Engineer: A lone valine sits just ahead of three glycines in the tail of our target, a ubiquitin Mut7-C domain-containing protein from Chloroflexota.

The target is: MKIYLGGHLNFYHPQKGNWLAVELESPARLTEILQAAGIPLGEVHLVVINGEQVDLQEAMISAEAEVKLYPAVGGGK

The starting 85-residue minibinder is: PSIKEKIKEYFRENAASFTLALWRIFKSGDGSVSEATFDEVYDKFADARARARAAGKSTEALINELANILLEFPGMVRNFEVLMQ

Folding the sequences together gives this model.
């Protein structure tokens, strides 16, 4: 699967790229994937899968998924 | 009120999260605006926020700049008009 690191989230990419590749052997919770990749959950504000906003805490991710993450702008924490 | 003033009032009402406010505009149209366009506008919003913070600008000054950015993207403005109907 691939993760788009919007805004300053690309800081957590080893190469400072915008797309992080993650290999999954089976479907996994997005929160677990992000924690394992070193991406702090508290900085993720918008999660988009297949053009739709999804709840970070409830998302289950398959090996073919493309997930886009965006931090807050403005008054968001 | 002008289209710009309507946009500014929308962001005043949604200042808790400009990211979600922008996403809502993006989703309000007929799907003709691409995700790549959303990403471009988001990046400009994030940059404007960083510059405003560094300069100690007010929230109102930031909202004015965000409205100017949105006005650069006619497809997003059409989506905004749909949202406000």
């Amino acid at each position: 699967m691939k993760i788009y690191l919007g805004g300053h989230l690309n800081f957590y990419h080893p190469q400072k790229g915008n797309w992080l590749a993650v290999e999954l052997e089976s479907p996994a919770r997005l929160t677990e994937i992000l924690q394992a990749a070193g991406i702090p959950l508290g900085e993720v504000h918008l999660v988009v899968i297949n053009g739709e906003q999804v709840d970070l805490q409830e998302a289950m991710i398959s090996a073919e998924a493309e997930v886009k993450l965006y931090p807050a702008v403005g008054g968001g924490k | 009120p002008s289209i710009k003033e309507k946009i500014k009032e929308y962001f005043r009402e949604n200042a808790a999260s400009f990211t979600l406010a922008l996403w809502r505009i993006f989703k309000s149209g007929d799907g003709s605006v691409s995700e790549a366009t959303f990403d471009e506008v988001y990046d400009k919003f994030a940059d404007a926020r960083a510059r405003a913070r560094a300069a100690g600008k007010s929230t109102e000054a930031l909202i004015n700049e965000l409205a100017n950015i949105l006005l650069e993207f006619p497809g997003m403005v059409r989506n905004f008009e749909v949202l406000m109907q």

How do they meet?

Analyst: Binder helices 2 and 3 cover that valine, target V73, and the neighboring strands. All structures and outcomes here come from prediction, with nothing measured in an assay. Mutations always name binder residues, and the partners they touch are the target's.

Engineer: What happens with S17T/F18W/F38D? S17 hydrogen-bonds to H45, F18 lies against V73 and G74, and F38 covers L46 and Y70.

Analyst: Predicted binding is sharply reduced, with no reliable pose. Putting a charge on a hydrophobic patch may be costly, though the three mutations can't be separated.

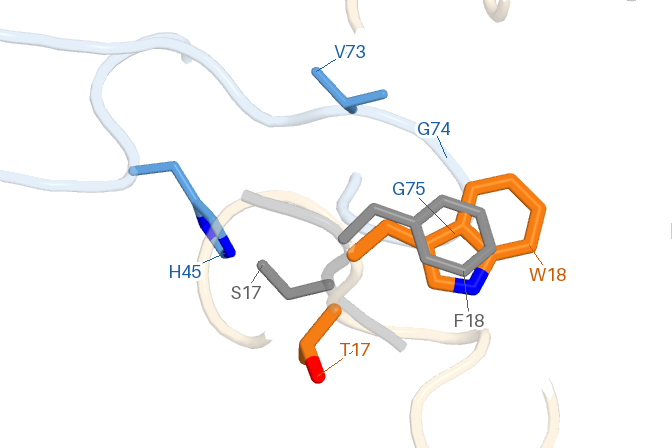
S17T and F18W overlaid on the earlier pose near target H45 and V73, with old side chains gray, new ones orange and target residues blue. These views use one predicted model apiece and draw its polar contacts as dashes; only those that persist from model to model count as bonds in the text.

Engineer: And A15W/F18P/L20I? A15 grazes G75, F18 has a backbone hydrogen bond to V73, and L20 rests on L46.

Analyst: This candidate has reduced predicted binding. W15 and P18 both contact the glycines, but proline lacks the amide hydrogen for that bond, a likely cost. I20 only brushes H45 and Q53.

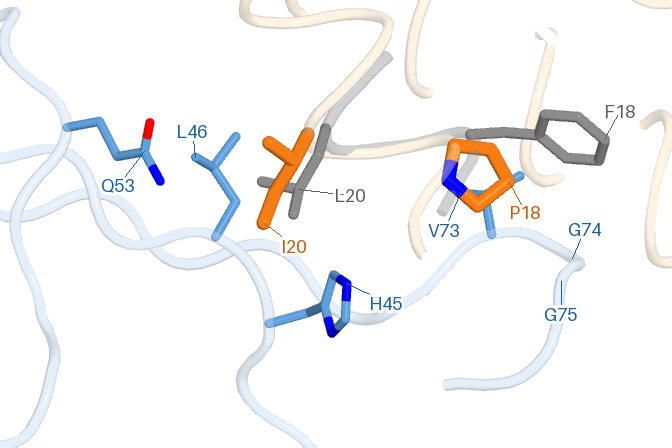
F18P and L20I near target L46 and V73.

Engineer: F18Y/E35V/D39Y? Besides the tail contact at F18, E35 and D39 form salt bridges with K68, and D39 touches Y4 and Y70.

Analyst: Predicted binding is greatly reduced, and the complex becomes uncertain. Removing both acidic partners of target K68 is a plausible cause.

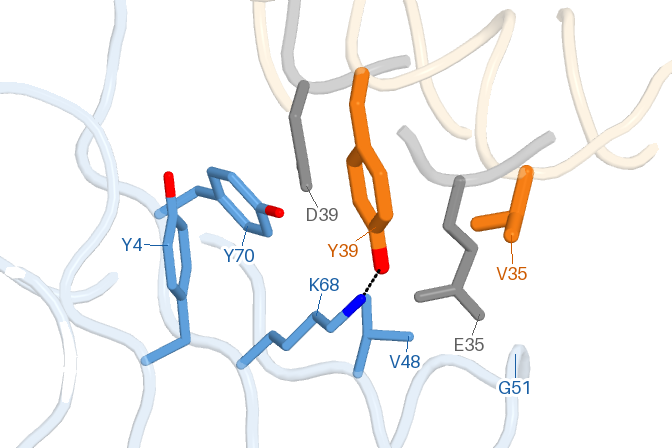
D39Y and E35V near target Y4, K68 and Y70.

Engineer: What about R49K/R53K/R78K? R49 leans on V73 and G74, while the other two have no stable partner.

Analyst: Predicted binding is improved, making this the incumbent. K49 hydrogen-bonds to the backbone of G74 and G76, K53 just reaches K77, and binder T59 gains a bond to G75. Lysine's amine probably suits the exposed glycine carbonyls, though it isn't tested alone.

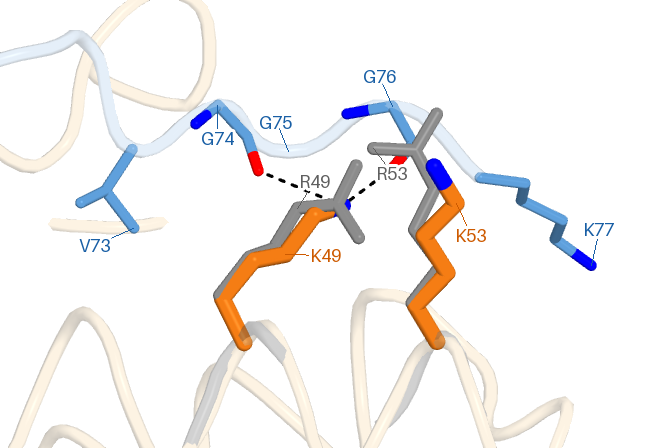
R49K and R53K along target V73 through K77.

Engineer: Consider F45T/K49L/T59I. F45 skims V73, and K49 and T59 bond to the tail's backbone.

Analyst: The result is much reduced predicted binding. L49 still touches V73, as T45 faintly does, but I59 loses contact. Neither aliphatic replacement can hydrogen-bond through its side chain, which likely loosens the tail.

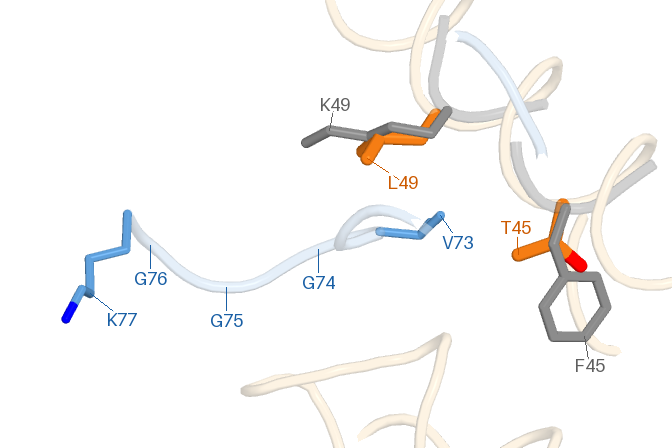
K49L and F45T beside target V73 through K77.

Engineer: T19V/L20A/D43R? T19 and L20 contact H45 and L46, T19 also bonds to the P71 and V73 backbone, and D43 grazes Y4 and G7.

Analyst: Predicted binding is heavily reduced. A20 and R43 have no lasting contacts. V19 keeps the packing without the hydrogen bonds, suggesting that threonine's hydroxyl matters.

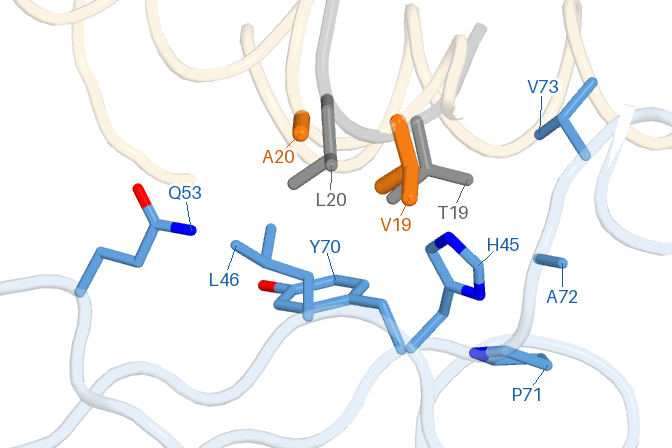
T19V and L20A near target H45, L46, P71 and V73.

Engineer: How does E9R/A15F/F18Y fare? E9 has no regular partner, A15 bonds backbone to backbone with G75, and F18 lines V73 through G75.

Analyst: It leaves predicted binding essentially unchanged, so the incumbent stays. R9 remains unengaged, and F15 and Y18 preserve the old contacts, probably because backbone bonds and an aromatic ring both survive.

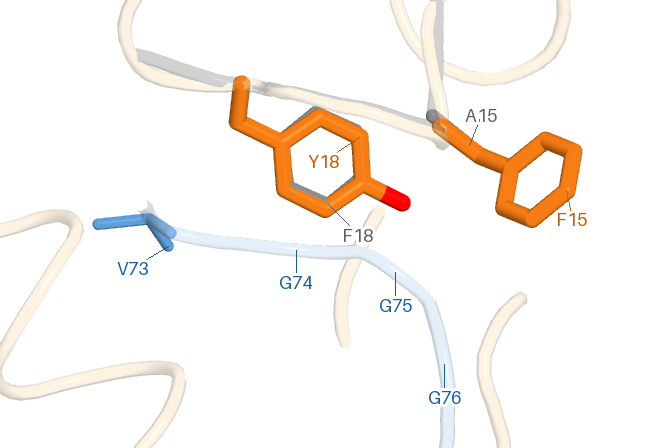
F18Y and A15F along target V73 through G76.

Engineer: F18L/K49Q/T59F? All three original residues hold the tail between V73 and G76.

Analyst: Here predicted binding is reduced. L18 retains only packing with V73, Q49 bonds to G74 but not G76, and F59 touches G76 without a hydrogen bond. The thinner bonding network may explain it.

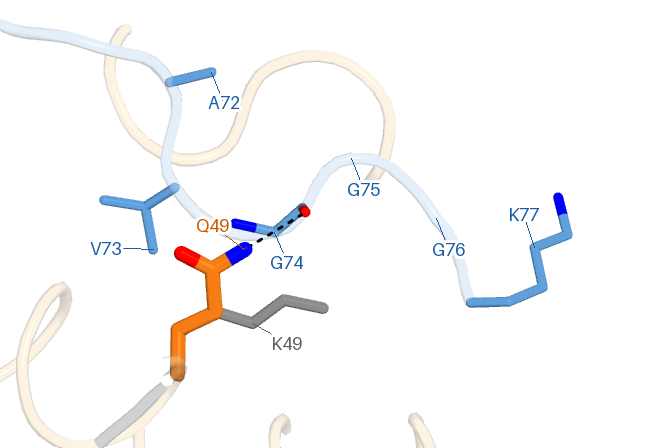
K49Q beside target V73, G74 and G76.

Engineer: Take W23L/K49L/T59L. W23 spans L46, V48 and G51 through Q53, while K49 and T59 bond to the glycines.

Analyst: Predicted binding is severely reduced, without a trustworthy pose. Leucines offer neither a broad ring nor polar tips, so two regions may suffer together.

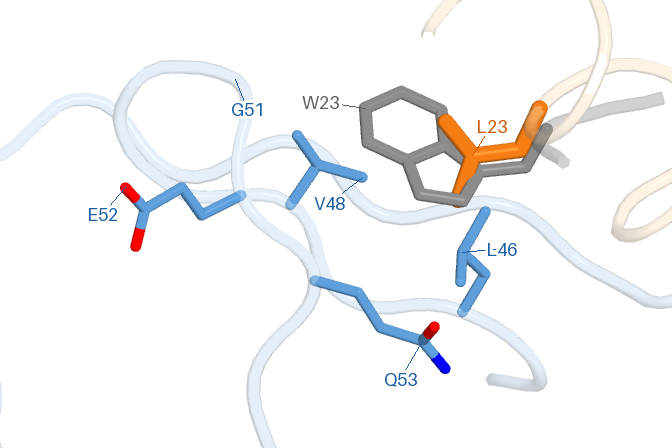
W23L near target L46, V48 and E52.

Engineer: A16R/S17L/Y42L? A16 brushes G74, S17 bonds to H45, and Y42 lies against Y70, P71 and V73, bonding to P71's backbone.

Analyst: No dependable complex emerges, and predicted binding is far reduced. Two hydroxyls that made hydrogen bonds disappear, and either loss could matter.

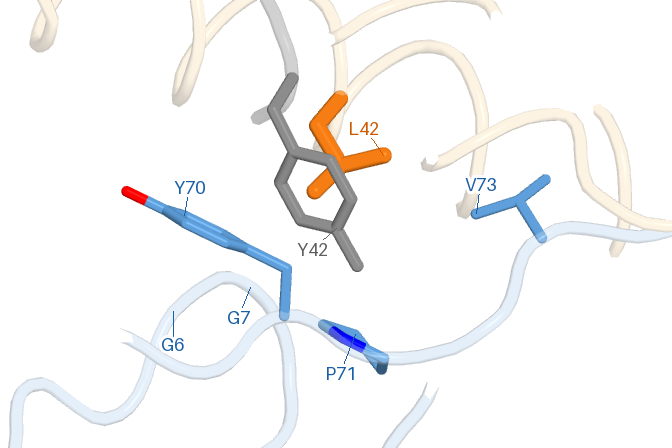
Y42L near target Y70, P71 and V73.

Engineer: And Y42N/A46V/K49L? Y42 and K49 bond to the tail's backbone, and A46 lightly touches V73.

Analyst: Predicted binding is strongly reduced, with the pose unresolved. Asparagine probably can't match tyrosine's reach, but K49L clouds the attribution.

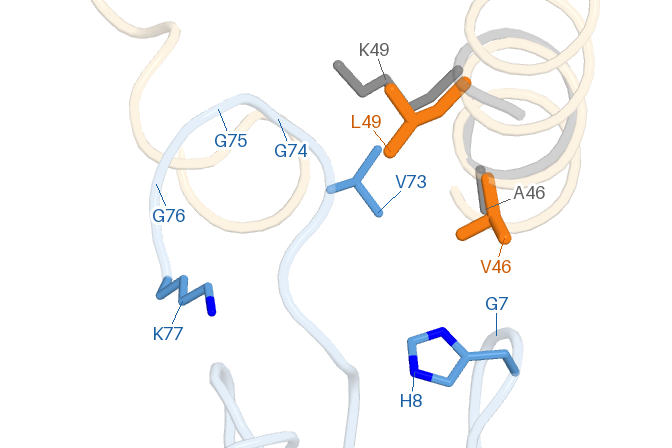
K49L and A46V near target G7, V73 and G74.

Engineer: W23Y/E35Y/Y42K? W23 covers the L46 and V48 patch, E35 pairs with K68, and Y42 sits against Y70 and P71.

Analyst: This gives greatly reduced predicted binding and no credible pose. Three separate anchors change at once, so the cost may be shared.

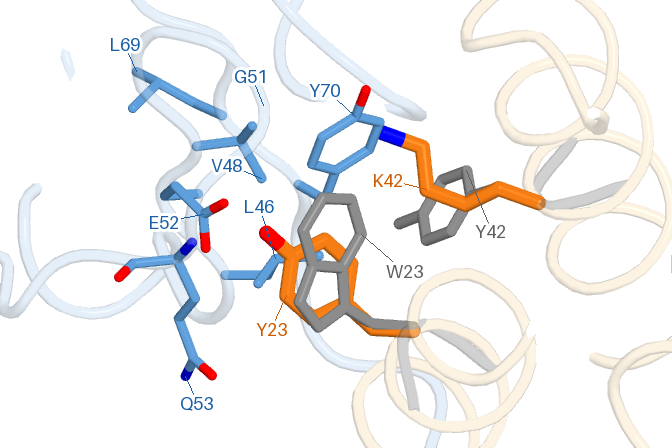
W23Y and Y42K overlaid on the earlier pose near target L46, V48 and Y70.

Engineer: What of F18Y/F45L/T59D? F18 lines the tail, F45 hardly reaches V73, and T59 bonds to G75.

Analyst: With improved predicted binding, it becomes the incumbent. Y18 keeps the same contacts, L45 settles against V73, and D59 touches G75 while bonding to G76's backbone. F18Y appeared in a neutral candidate earlier, so the closer leucine fit or the aspartate seems the likelier contributor.

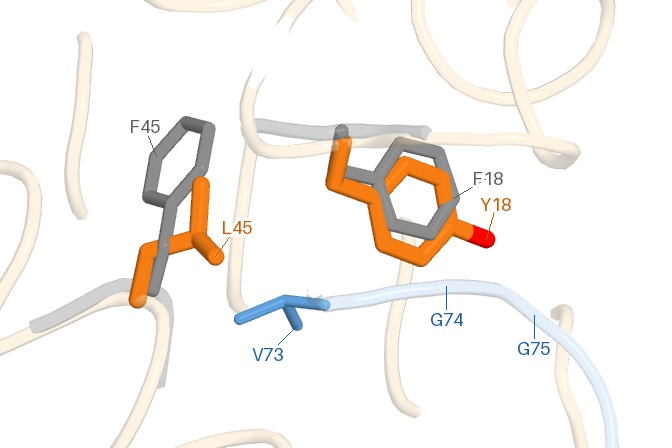
F18Y and F45L beside target V73, G74 and G75.

Engineer: E13K/W23F/A50R? E13 and A50 have no consistent partners, and W23 contacts L46, V48, G51 and E52.

Analyst: Predicted binding is about the same, and the incumbent stands. K13 and R50 stay unengaged. F23 keeps L46 and V48 and reaches Q53, so a smaller nonpolar ring apparently suffices.

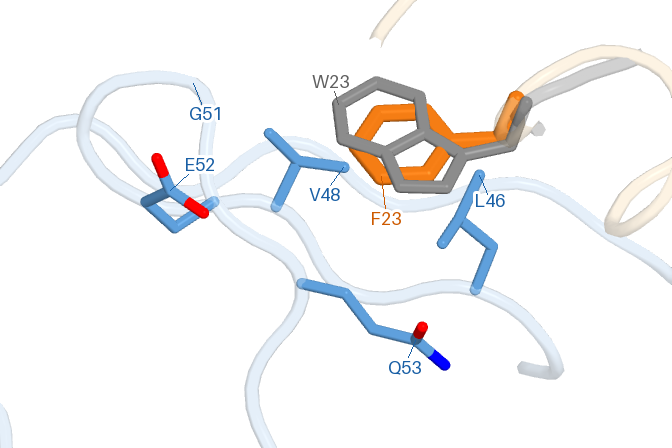
W23F near target L46, V48 and Q53.

Engineer: L20H/D39E/A46S? L20 rests on H45, D39 engages Y4, K68 and Y70, and A46 grazes V73.

Analyst: Predicted binding is markedly reduced. H20 gains bonds to H45 and Q53, S46 skims G7 and V73, and E39 keeps K68 and Y70 but loses Y4. Binder L45 and K53 lose their tail packing, hinting at a disturbed fit that new hydrogen bonds don't offset.

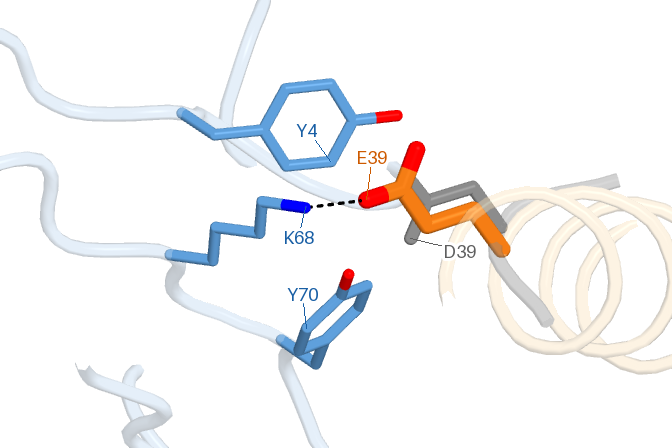
D39E near target Y4, K68 and Y70.

Engineer: How about A16F/T19I/L20S? A16 brushes G74, T19 bonds to P71 and V73, and L20 contacts H45.

Analyst: Much reduced predicted binding follows. F16 adds nothing, and S20 bonds to H45. Like valine, I19 packs without bonding, which again points to the hydroxyl, although both candidates also replace L20.

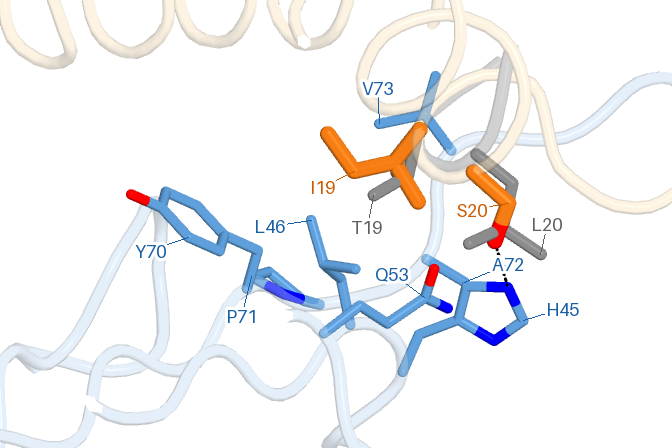
T19I and L20S near target H45, L46, P71 and V73.

Engineer: A15P/Y18F/G75D? A15 and Y18 make backbone bonds to the tail, while the binder's own G75 has no steady target contact.

Analyst: Predicted binding is reduced. The mutated positions keep their contacts, and D75 gains none. Binder T19 slips from H45 and L45 from V73, but the contacts don't reveal why.

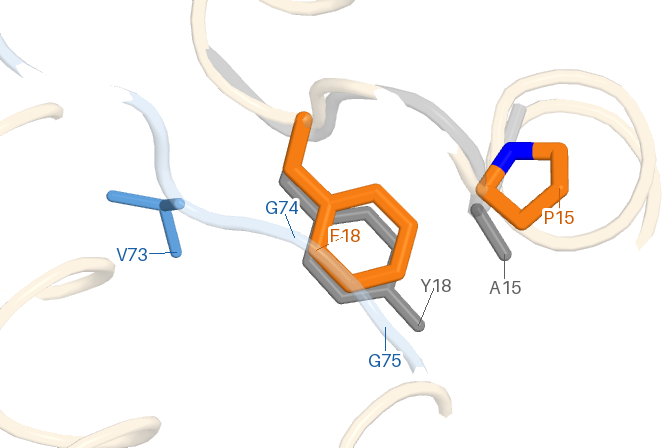
Y18F and A15P beside target V73, G74 and G75.

Engineer: L45F/K49E/K53R? L45 lies against V73, K49 bonds to G74 and G76, and K53 touches K77.

Analyst: Against the incumbent, predicted binding is reduced. F45 and R53 only graze the tail, E49 bonds to G74 alone, and binder D59 loses its G76 bond. Glutamate likely can't replace lysine as a donor to carbonyls.

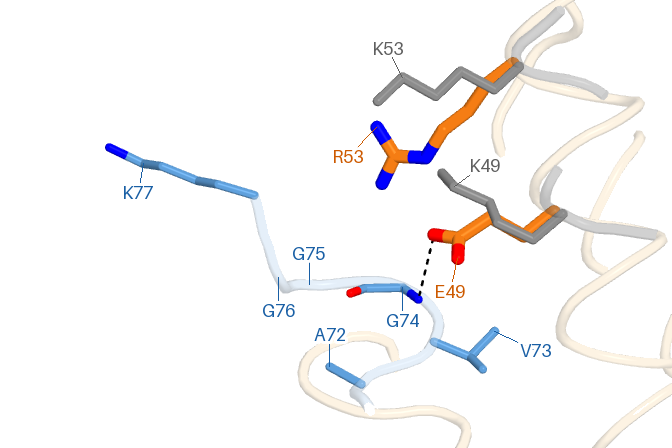
K49E and K53R along target V73 through K77.

Engineer: Which design comes out best?

Analyst: The one carrying R49K/R53K/R78K and F18Y/F45L/T59D. Its predicted binding is greatly improved over the start, with a confidently modelled interface.

Its sequence is: PSIKEKIKEYFRENAASYTLALWRIFKSGDGSVSEATFDEVYDKLADAKARAKAAGKSDEALINELANILLEFPGMVKNFEVLMQ

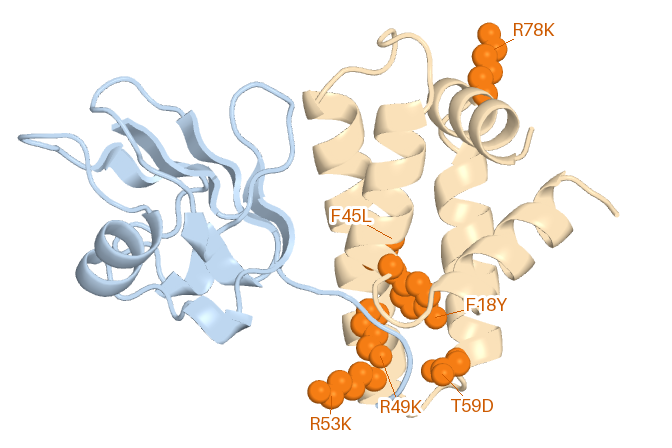
The final complex, with the target pale blue, the binder pale orange and side chains differing from the start as orange spheres.

Engineer: So what does this target want?

Analyst: The predictions favor surrounding target V73 and hydrogen-bonding to the tail's backbone. On the binder, that means an aromatic at 18, hydroxyl-bearing T19 and Y42, leucine at 45, lysine at 49 and a small polar residue such as aspartate at 59. On the target's strands, they favor binder W23 or F23 over L46 and V48, F38 against L46 and Y70, S17 and L20 beside H45, and acidic E35 and D39 facing K68. They disfavor swapping the tail's hydrogen-bonding partners for hydrocarbons, removing those acids, or replacing Y42 or F38 with nonaromatic residues. Since the mutations come in groups, each single-position preference remains an inference.